# Antibody Fv variants against a Flavobacteriales plasmid stabilization system protein

The starting design was an antibody Fv that lay across helices, strands and loops of its target, a plasmid stabilization system protein from Flavobacteriales. All structures and binding effects described here were predicted by computation, and none was measured.

Target sequence (possibly a single domain): MSYNVVYHTQVKNDVLRAKGWYKTKQSGLEKHFSAAVTDTIKALISNPFLFEVKYKTVRTAYTAVFPYAVHYHVNEETKTITVLGVFHTALSPENWLKRQ

Starting design: VH: QVQLVQSGAEVKKPGSSVKVSCKASGGRSNSYAISWVRQAPGQGLEYLGWIYLSSGNTKYNEKFKGRVTITADKSTSTAYMELSSLRSEDTAVYYCARVDIYPSGGGGLLAYWGQGTMVTVSS VL: DVVMTQSPLSLPVTLGQPASISCRSSQSLQDGFGIDLLYWFQQRPGQSPRRLIYKASNRASGVPDRFSGSGSGTDFTLKISRVEAEDVGVYYCMQSILGSFTFGQGTKLEIK

Predicted starting complex, target first:
């Protein structure tokens, strides 16, 4: 049984902002970053309950190597995964609380 | 708990290749990378590259580009590192290390290390 | 390329005394959020490396509180407040700012 996946409207901007920074540091590094995010999203889709709930109903799936996490929640009634954001791990909870 | 178990020691001739395995067990996801790091006798640590286990996406240390190939078999949770055109200066202990999920972020970087695999290159 | 330079490379210390190891990088290790992507590892004789400090100043789980990390940007320090016999080994700093890793040369800590 597959889940529908939807993205909060700001997720694209989350990723673009981070990619921009990595690109200024090394050409091509932004592609490695975005690949890490994509791989993390694929992993959470394949097993939506694998990652622990960190706060209320929000789960966090950390990217390897890069200090970012994919925040998401799972609605079992609608079989829907909502990707809430891609946040640097140093950000305060206020940044993702607004996305629910 | 995460464990990384590497293949056994190898003795190789110059010009040949070696392939070292690193089997991961424990932990909670395939959302991690396996890094390879070597240490020549009496020397420091030197990064070779990493592989994202779930996708096979890799990044290499430019020093080894063209000689190192890192692969993974996600069905067995095993990463492999192959070093070709071996020279005597490639004699080293080869470690795998895992970057894993970390609640505070970034803290899982190289938190778990394998036992090391001695590769000796001699004629 | 990020170059990591440690000093001293050899550090003889009297048991119970403090030890301090310096690590300097060729470029800032702060990311766009001001977090220093600098790590410290310990390698005891005959063992695999063990992570001590992540993100410049955070002790890894199971690491004694006599170990502390400090510094920012390009200059970092690992301190051991009271050296114990089990602290003998080689200490490495490492950076991860560019999605790959560079280690310092290592500092060999010995009891004199």
């Amino acid at each position: 049984m597959s889940y529908n996946v939807v993205y909060h409207t700001q997720v694209k901007n989350d990723v673009l902002r981070a990619k921009g920074w990595y690109k200024t540091k090394q050409s091509g590094l932004e592609k490695h970053f975005s690949a890490a995010v994509t791989d993390t999203i694929k992993a959470l889709i394949s097993n939506p309950f694998l990652f622990e709930v960190k706060y209320k109903t929000v789960r966090t799936a950390y990217t390897a190597v890069f200090p970012y996490a994919v925040h998401y929640h799972v609605n079992e009634e609608t079989k829907t995964i909502t990707v809430l954001g891609v946040f640097h791990t140093a950000l305060s909870p206020e940044n993702w609380l607004k996305r629910q | 708990q995460v464990q990384l178990v590497q293949s056994g020691a190898e003795v190789k001739k110059p010009g040949s290749s070696v392939k070292v395995s690193c089997k991961a067990s424990g932990g909670r996801s395939n959302s991690y990378a396996i890094s390879w790091v070597r240490q020549a006798p009496g020397q420091g640590l030197e990064y070779l590259g990493w592989i994202y286990l779930s996708s096979g996406n890799t990044k290499y240390n430019e020093k080894f580009k063209g000689r190192v190939t890192i692969t993974a078999d996600k069905s067995t949770s095993t990463a492999y590192m192959e070093l070709s055109s071996l020279r005597s200066e490639d004699t080293a202990v080869y470690y795998c290390a895992r970057v894993d999920i970390y609640p505070s972020g970034g803290g899982g970087l190289l938190a778990y290390w394998g036992q090391g695999t001695m590769v000796t290159v001699s004629s | 390329d990020v170059v990591m330079t440690q000093s001293p490379l050899s550090l003889p210390v009297t048991l119970g005394q403090p030890a301090s190891i310096s690590c300097r990088s060729s470029q800032s290790l702060q990311d766009g959020f001001g977090i220093d992507l600098l790590y410290w590892f310990q390698q005891r004789p005959g063992q695999s490396p063990r992570r001590l400090i992540y993100k410049a100043s955070n002790r890894a789980s199971g690491v004694p509180d006599r170990f502390s990390g400090s510094g920012s940007g390009t200059d970092f320090t690992l301190k051991i407040s009271r050296v114990e016999a089990e602290d003998v080994g080689v200490y490495y700093c490492m950076q991860s700012i560019l999605g790959s890793f560079t280690f310092g040369q290592g500092t060999k800590l010995e009891i004199k």

Numbering is sequential along each chain, and binder residues are marked heavy or light. CDR-H2 faced the helix carrying target His32 and Asp39, while CDR-H3 set heavy Ile101 against target Phe51 and Tyr62. CDR-H1 lay beside target Leu50, and the light chain covered target Trp21 and His88. Each design was compared with the parent sequence, meaning the best one up to that point.

Design 1. Heavy N30T + light G99R changed an asparagine that grazed target Leu50 and a glycine close to target Leu29, Val65 and Phe66. The pair came out far behind in the prediction, with no reliable pose. Arginine may have been too large and charged for that hydrophobic spot, though its effect was not isolated.

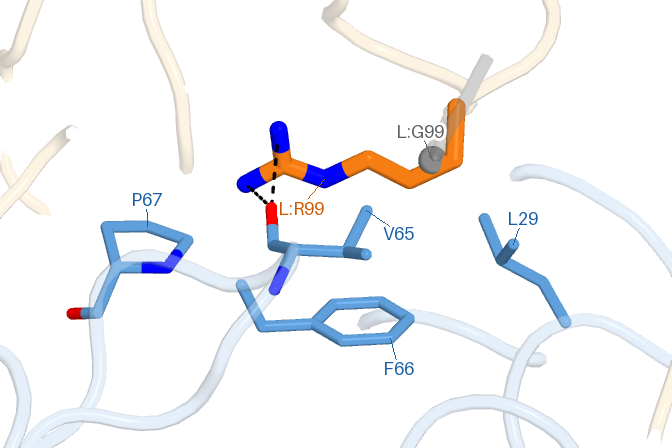
Light G99R is shown with the old residue in gray, the new one in orange, and target Leu29, Val65, Phe66 and Pro67 in blue. Each close-up shows one of several predicted models, with close polar atoms joined by dashes; the text counts only contacts that most of the models share.

Design 2. Heavy K59G + light D31H replaced a lysine resting on target His32 and an aspartate that touched target Trp21 and hydrogen-bonded to target His88. The prediction put this design far behind. It could not be placed with confidence, perhaps because both chains had given up a useful contact at once.

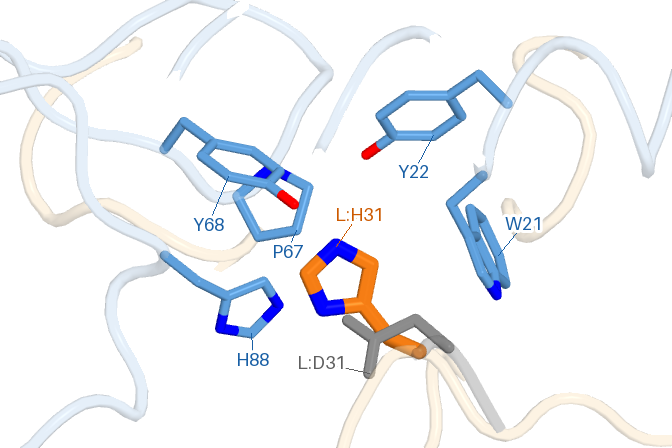
Light D31H is laid onto the earlier pose, near target Trp21, Tyr68 and His88.

Design 3. In heavy S31A + light I35V, the old serine had lain against target Phe51 and the isoleucine against target His88 and Ala90. This design came out ahead in the prediction and became the parent sequence. The alanine only brushed target Ala43, the valine stayed on target His88, and heavy Arg28 shifted its packing from target Glu52 to Leu50. These contacts did not readily explain the gain.

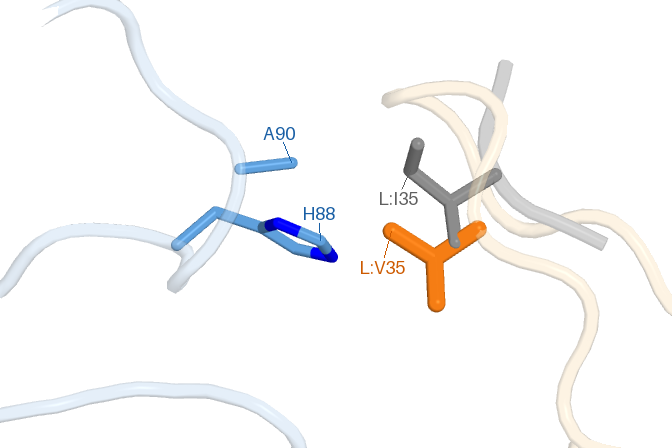
Light I35V is shown beside target His88 and Ala90.

Design 4. Heavy I101F + light S96D altered an isoleucine nestled among target Phe51, Tyr62, Thr63 and Ala64, and a serine with no lasting contact. The result fell far behind in the prediction, and no dependable pose emerged. The rigid ring may not have fitted the isoleucine's space, although the added charge could also have mattered.

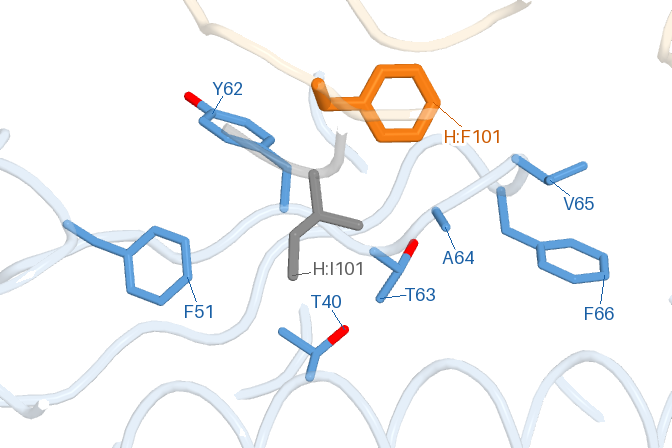
Heavy I101F is laid onto the earlier pose, among target Phe51, Tyr62, Thr63 and Ala64.

Design 5. Before heavy Y52H + K59N, the tyrosine touched target Asp39 and Ala64, hydrogen-bonding to the former's backbone, and the lysine leaned on target His32. The design came out behind in the prediction. Both new side chains only skimmed those partners, probably for lack of reach.

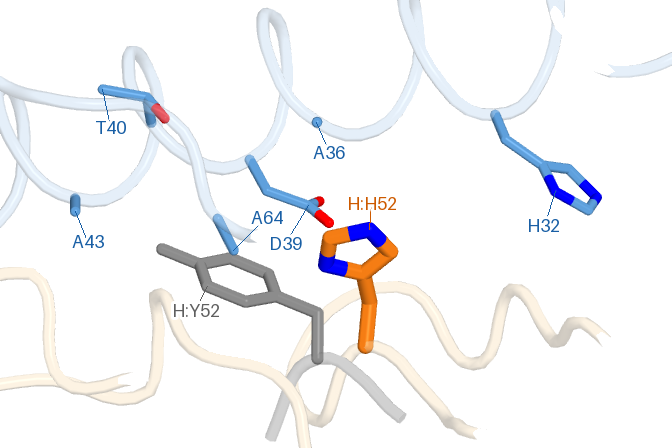
Heavy Y52H is shown with target His32, Ala36, Asp39 and Ala64.

Design 6. Heavy V99L + light I97P replaced a valine on target Ala64 and an isoleucine in faint contact with target Trp21 and Tyr22. In the prediction it finished behind the parent sequence. The leucine met target Val65 instead, the proline made only glancing contacts, and heavy Ile101 lost its packing against target Tyr62. Extra bulk may have displaced CDR-H3.

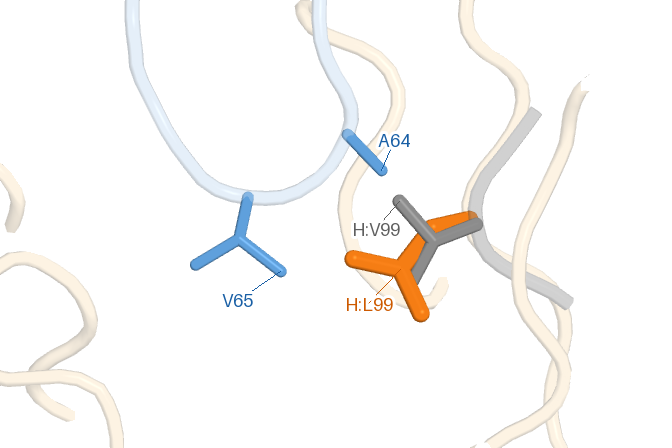
Heavy V99L is shown next to target Ala64 and Val65.

Design 7. Heavy S54L + V99S changed a serine without a steady partner and the same valine on target Ala64. The pair came out ahead in the prediction and was carried forward. The leucine grazed target Asp39, and the new serine kept the valine's contact. Heavy Trp50 gained packing against target His32, heavy Asn57 hydrogen-bonded to that histidine, and heavy Tyr52 reached target Ala36. Either replacement may have helped CDR-H2 settle against the helix.

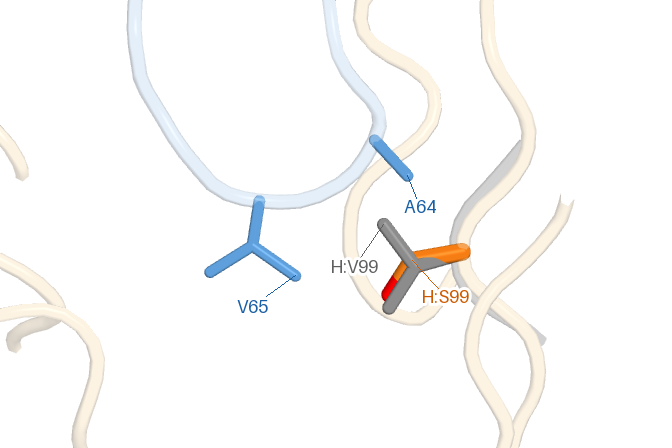
Heavy V99S is shown next to target Ala64 and Val65.

Design 8. Heavy R28M + Y52H replaced an arginine on target Leu50 and the tyrosine, which now touched target Ala36, Ala64 and Val65 and hydrogen-bonded to that valine's backbone. The prediction left it far behind. Methionine kept the arginine's contact, but histidine made only marginal ones, and heavy Asn57 and Thr58 lost hydrogen bonds to target His32. A loosened CDR-H2 was the likely cause.

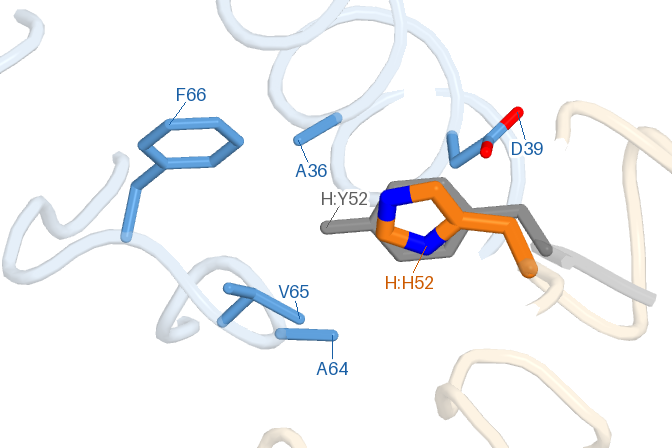
Heavy Y52H is shown with target Ala36, Asp39, Ala64 and Val65.

Design 9. Heavy S29Y + K59S changed a serine at the edge of target Leu50 and a lysine that ran along target Leu29 and His32 and hydrogen-bonded to target Gln26. It came out far behind in the prediction. Tyrosine covered target Leu50 and Phe51, but the new serine reached only target His32, to which heavy Asn57 no longer bonded. The lysine's length may have mattered more than the added aromatic contact.

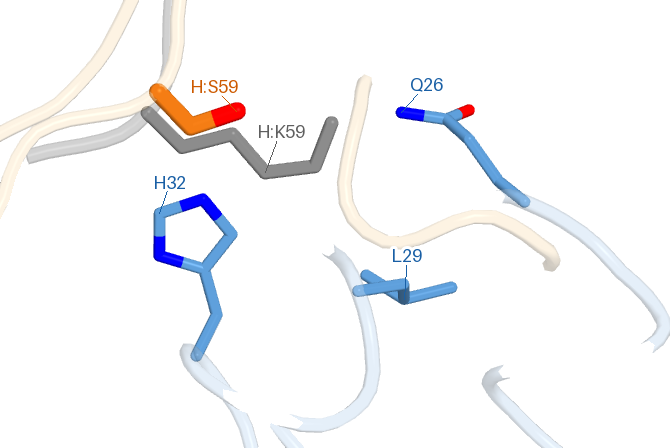
Heavy K59S is shown with target Gln26, Leu29 and His32.

Design 10. Heavy I101T + light D31N altered the isoleucine among target Thr40, Phe51, Tyr62 and Thr63, and the aspartate bonded to target His88. This design landed far behind in the prediction, without a trustworthy pose. The loss of hydrophobic surface, of negative charge, or of both could have been responsible.

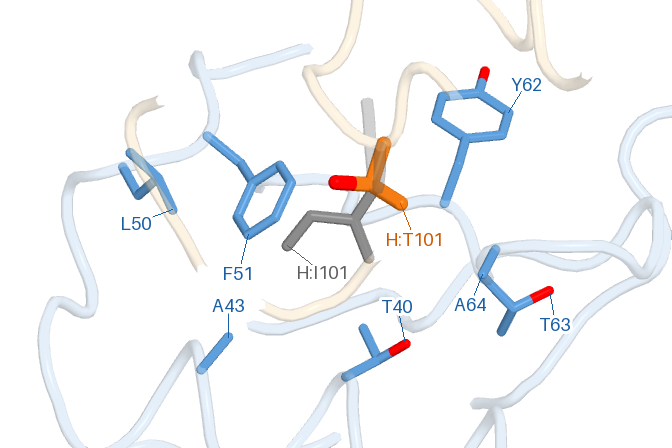
Heavy I101T is shown among target Thr40, Phe51, Tyr62 and Thr63.

Design 11. Heavy S55K + P103N replaced a serine hydrogen-bonded to target Asp39 and a proline that touched target Phe51 and bonded through its backbone to target Thr60. The pair came out behind in the prediction. Lysine lay against target Ala35 and Thr38, bonding to target Asp39 through its backbone instead. Asparagine stayed on target Phe51, with a backbone bond to target Lys54. The new contacts may not have made up for the serine's hydroxyl or the proline's rigidity.

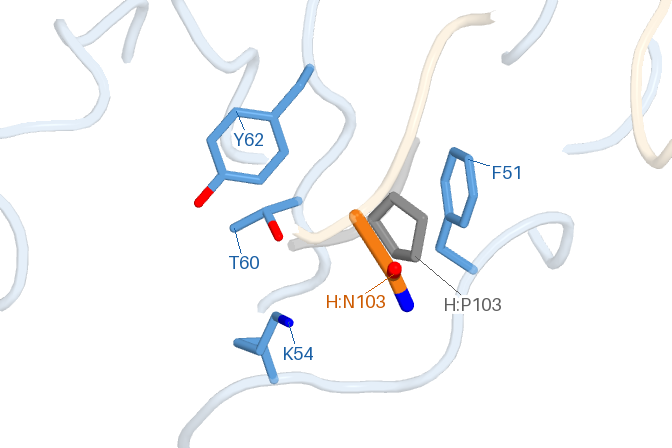
Heavy P103N is shown with target Phe51, Lys54, Thr60 and Tyr62.

Design 12. Heavy S29L + S104R enlarged two serines, the first lightly touching target Leu50 and the second target Lys54 and Tyr62. The prediction placed it far behind. Neither new side chain found a steady partner, and heavy Asn57, Tyr102 and Pro103 lost hydrogen bonds to target His32, Tyr62 and Thr60, respectively. Bulk at the rim may have disturbed the loops.

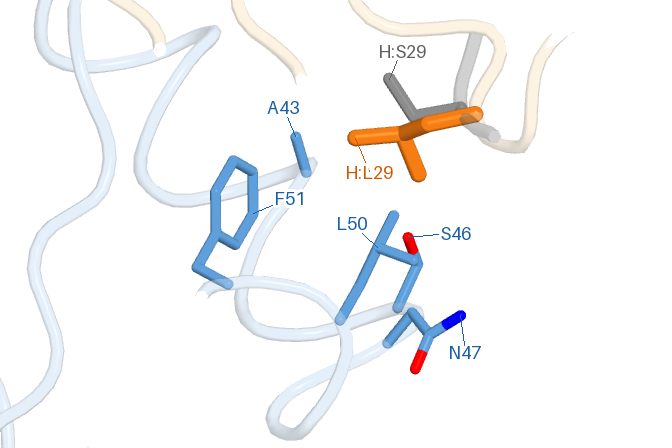
Heavy S29L is shown near target Asn47, Leu50 and Phe51.

Design 13. Heavy I101S + S104N changed the isoleucine on the patch around target Phe51 and the serine skimming target Lys54 and Tyr62. It came out behind in the prediction. Heavy Ser101 made no stable contact, and the asparagine just reached target Lys54. CDR-H2 gained packing against target Asp39 and Ala43 but lost contacts with target His32. A small polar residue probably left the hydrophobic patch uncovered.

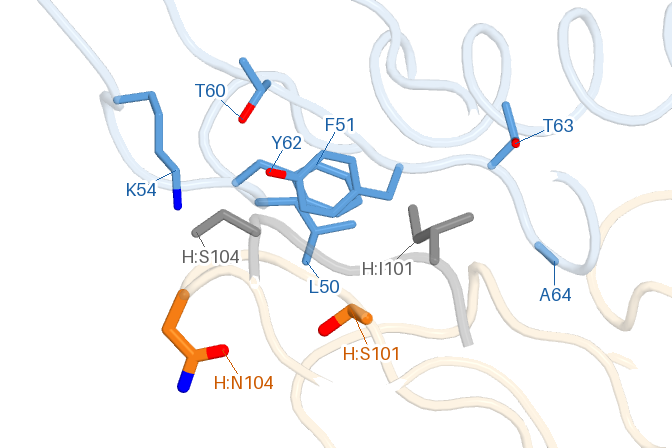
Heavy I101S + S104N is shown with target Phe51, Lys54, Tyr62 and Thr63.

Design 14. Heavy Y52L + N57S replaced the tyrosine on target Ala36, Ala64 and Val65, and an asparagine that touched target Ala35 and hydrogen-bonded to target His32. This design came out far ahead in the prediction and became the parent sequence. Leucine sat against target Ala35 and Ala36, serine preserved the hydrogen bond, and the backbone of heavy Leu54 gained one to target Asp39. A compact aliphatic side chain may suit these alanines better than tyrosine or the polar histidine, although the smaller serine could share the credit.

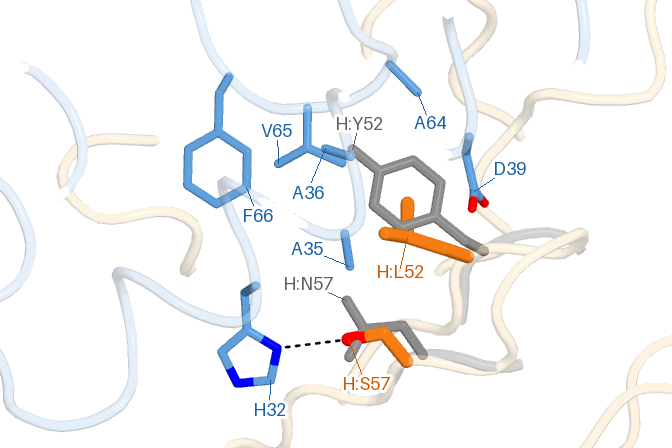
Heavy Y52L + N57S is shown with target His32, Ala35, Ala36 and Asp39.

Design 15. Heavy I101K + Y102W changed the isoleucine, whose partners now included target Leu50, and a tyrosine paired backbone to backbone with target Tyr62. In the prediction it ended up behind. Lysine held no steady contact, tryptophan merely brushed target Tyr62, and heavy Pro103 lost its backbone bonds to target Lys54 and Thr60. A charge facing the hydrophobic patch may have pushed CDR-H3 away.

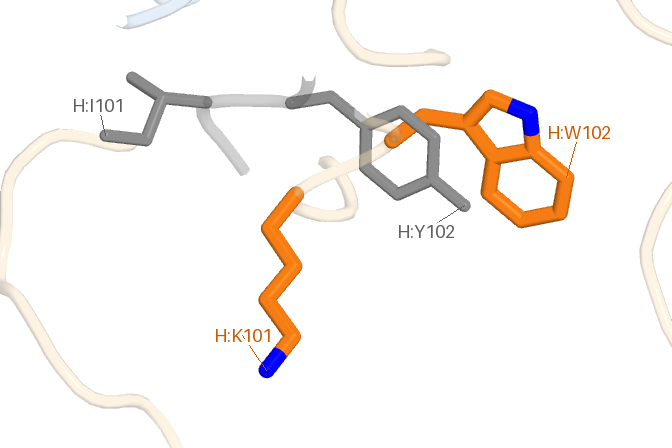
Heavy I101K + Y102W is shown with the old binder laid onto the new pose and no target residue near enough to draw.

The best sequence overall was design 14, which had a confidently modelled interface and came out far ahead of the start in the prediction. It carried heavy S31A + Y52L + S54L + N57S + V99S and light I35V.

Final design: VH: QVQLVQSGAEVKKPGSSVKVSCKASGGRSNAYAISWVRQAPGQGLEYLGWILLLSGSTKYNEKFKGRVTITADKSTSTAYMELSSLRSEDTAVYYCARSDIYPSGGGGLLAYWGQGTMVTVSS VL: DVVMTQSPLSLPVTLGQPASISCRSSQSLQDGFGVDLLYWFQQRPGQSPRRLIYKASNRASGVPDRFSGSGSGTDFTLKISRVEAEDVGVYYCMQSILGSFTFGQGTKLEIK

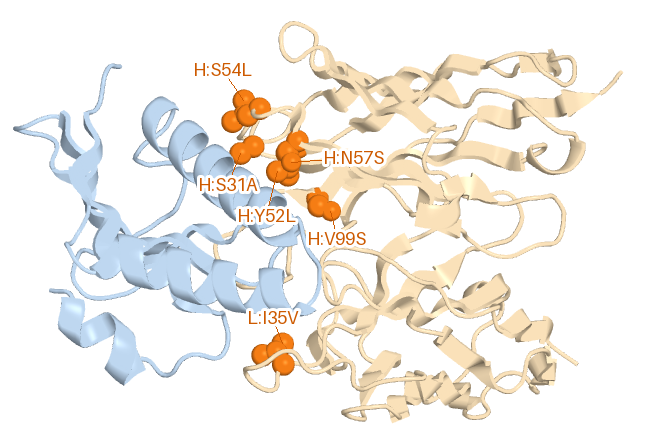
The whole final complex is shown with the target in pale blue, the binder in pale orange, and side chains that differ from the start as orange spheres.

Because replacements came in pairs, what this target wants at any one position remains an inference. In CDR-H3, the predictions favored a branched aliphatic residue, heavy Ile101, on the patch around target Phe51 and Tyr62. They also favored a small residue at heavy 99 and intact backbone hydrogen bonds from heavy Tyr102 and Pro103. Along the helix, they favored leucine at heavy 52 and 54, small hydrogen-bonding side chains at heavy 55 and 57 for target Asp39 and His32, and the long heavy Lys59 reaching target Gln26. Light Asp31 was best kept at target His88, beside hydrophobic light Phe33 and Val35.

The predictions went against designs with aromatic, polar or charged residues at heavy 101, histidine at heavy 52, a shorter side chain at heavy 59, or added bulk at heavy 29, heavy 104 or light 99.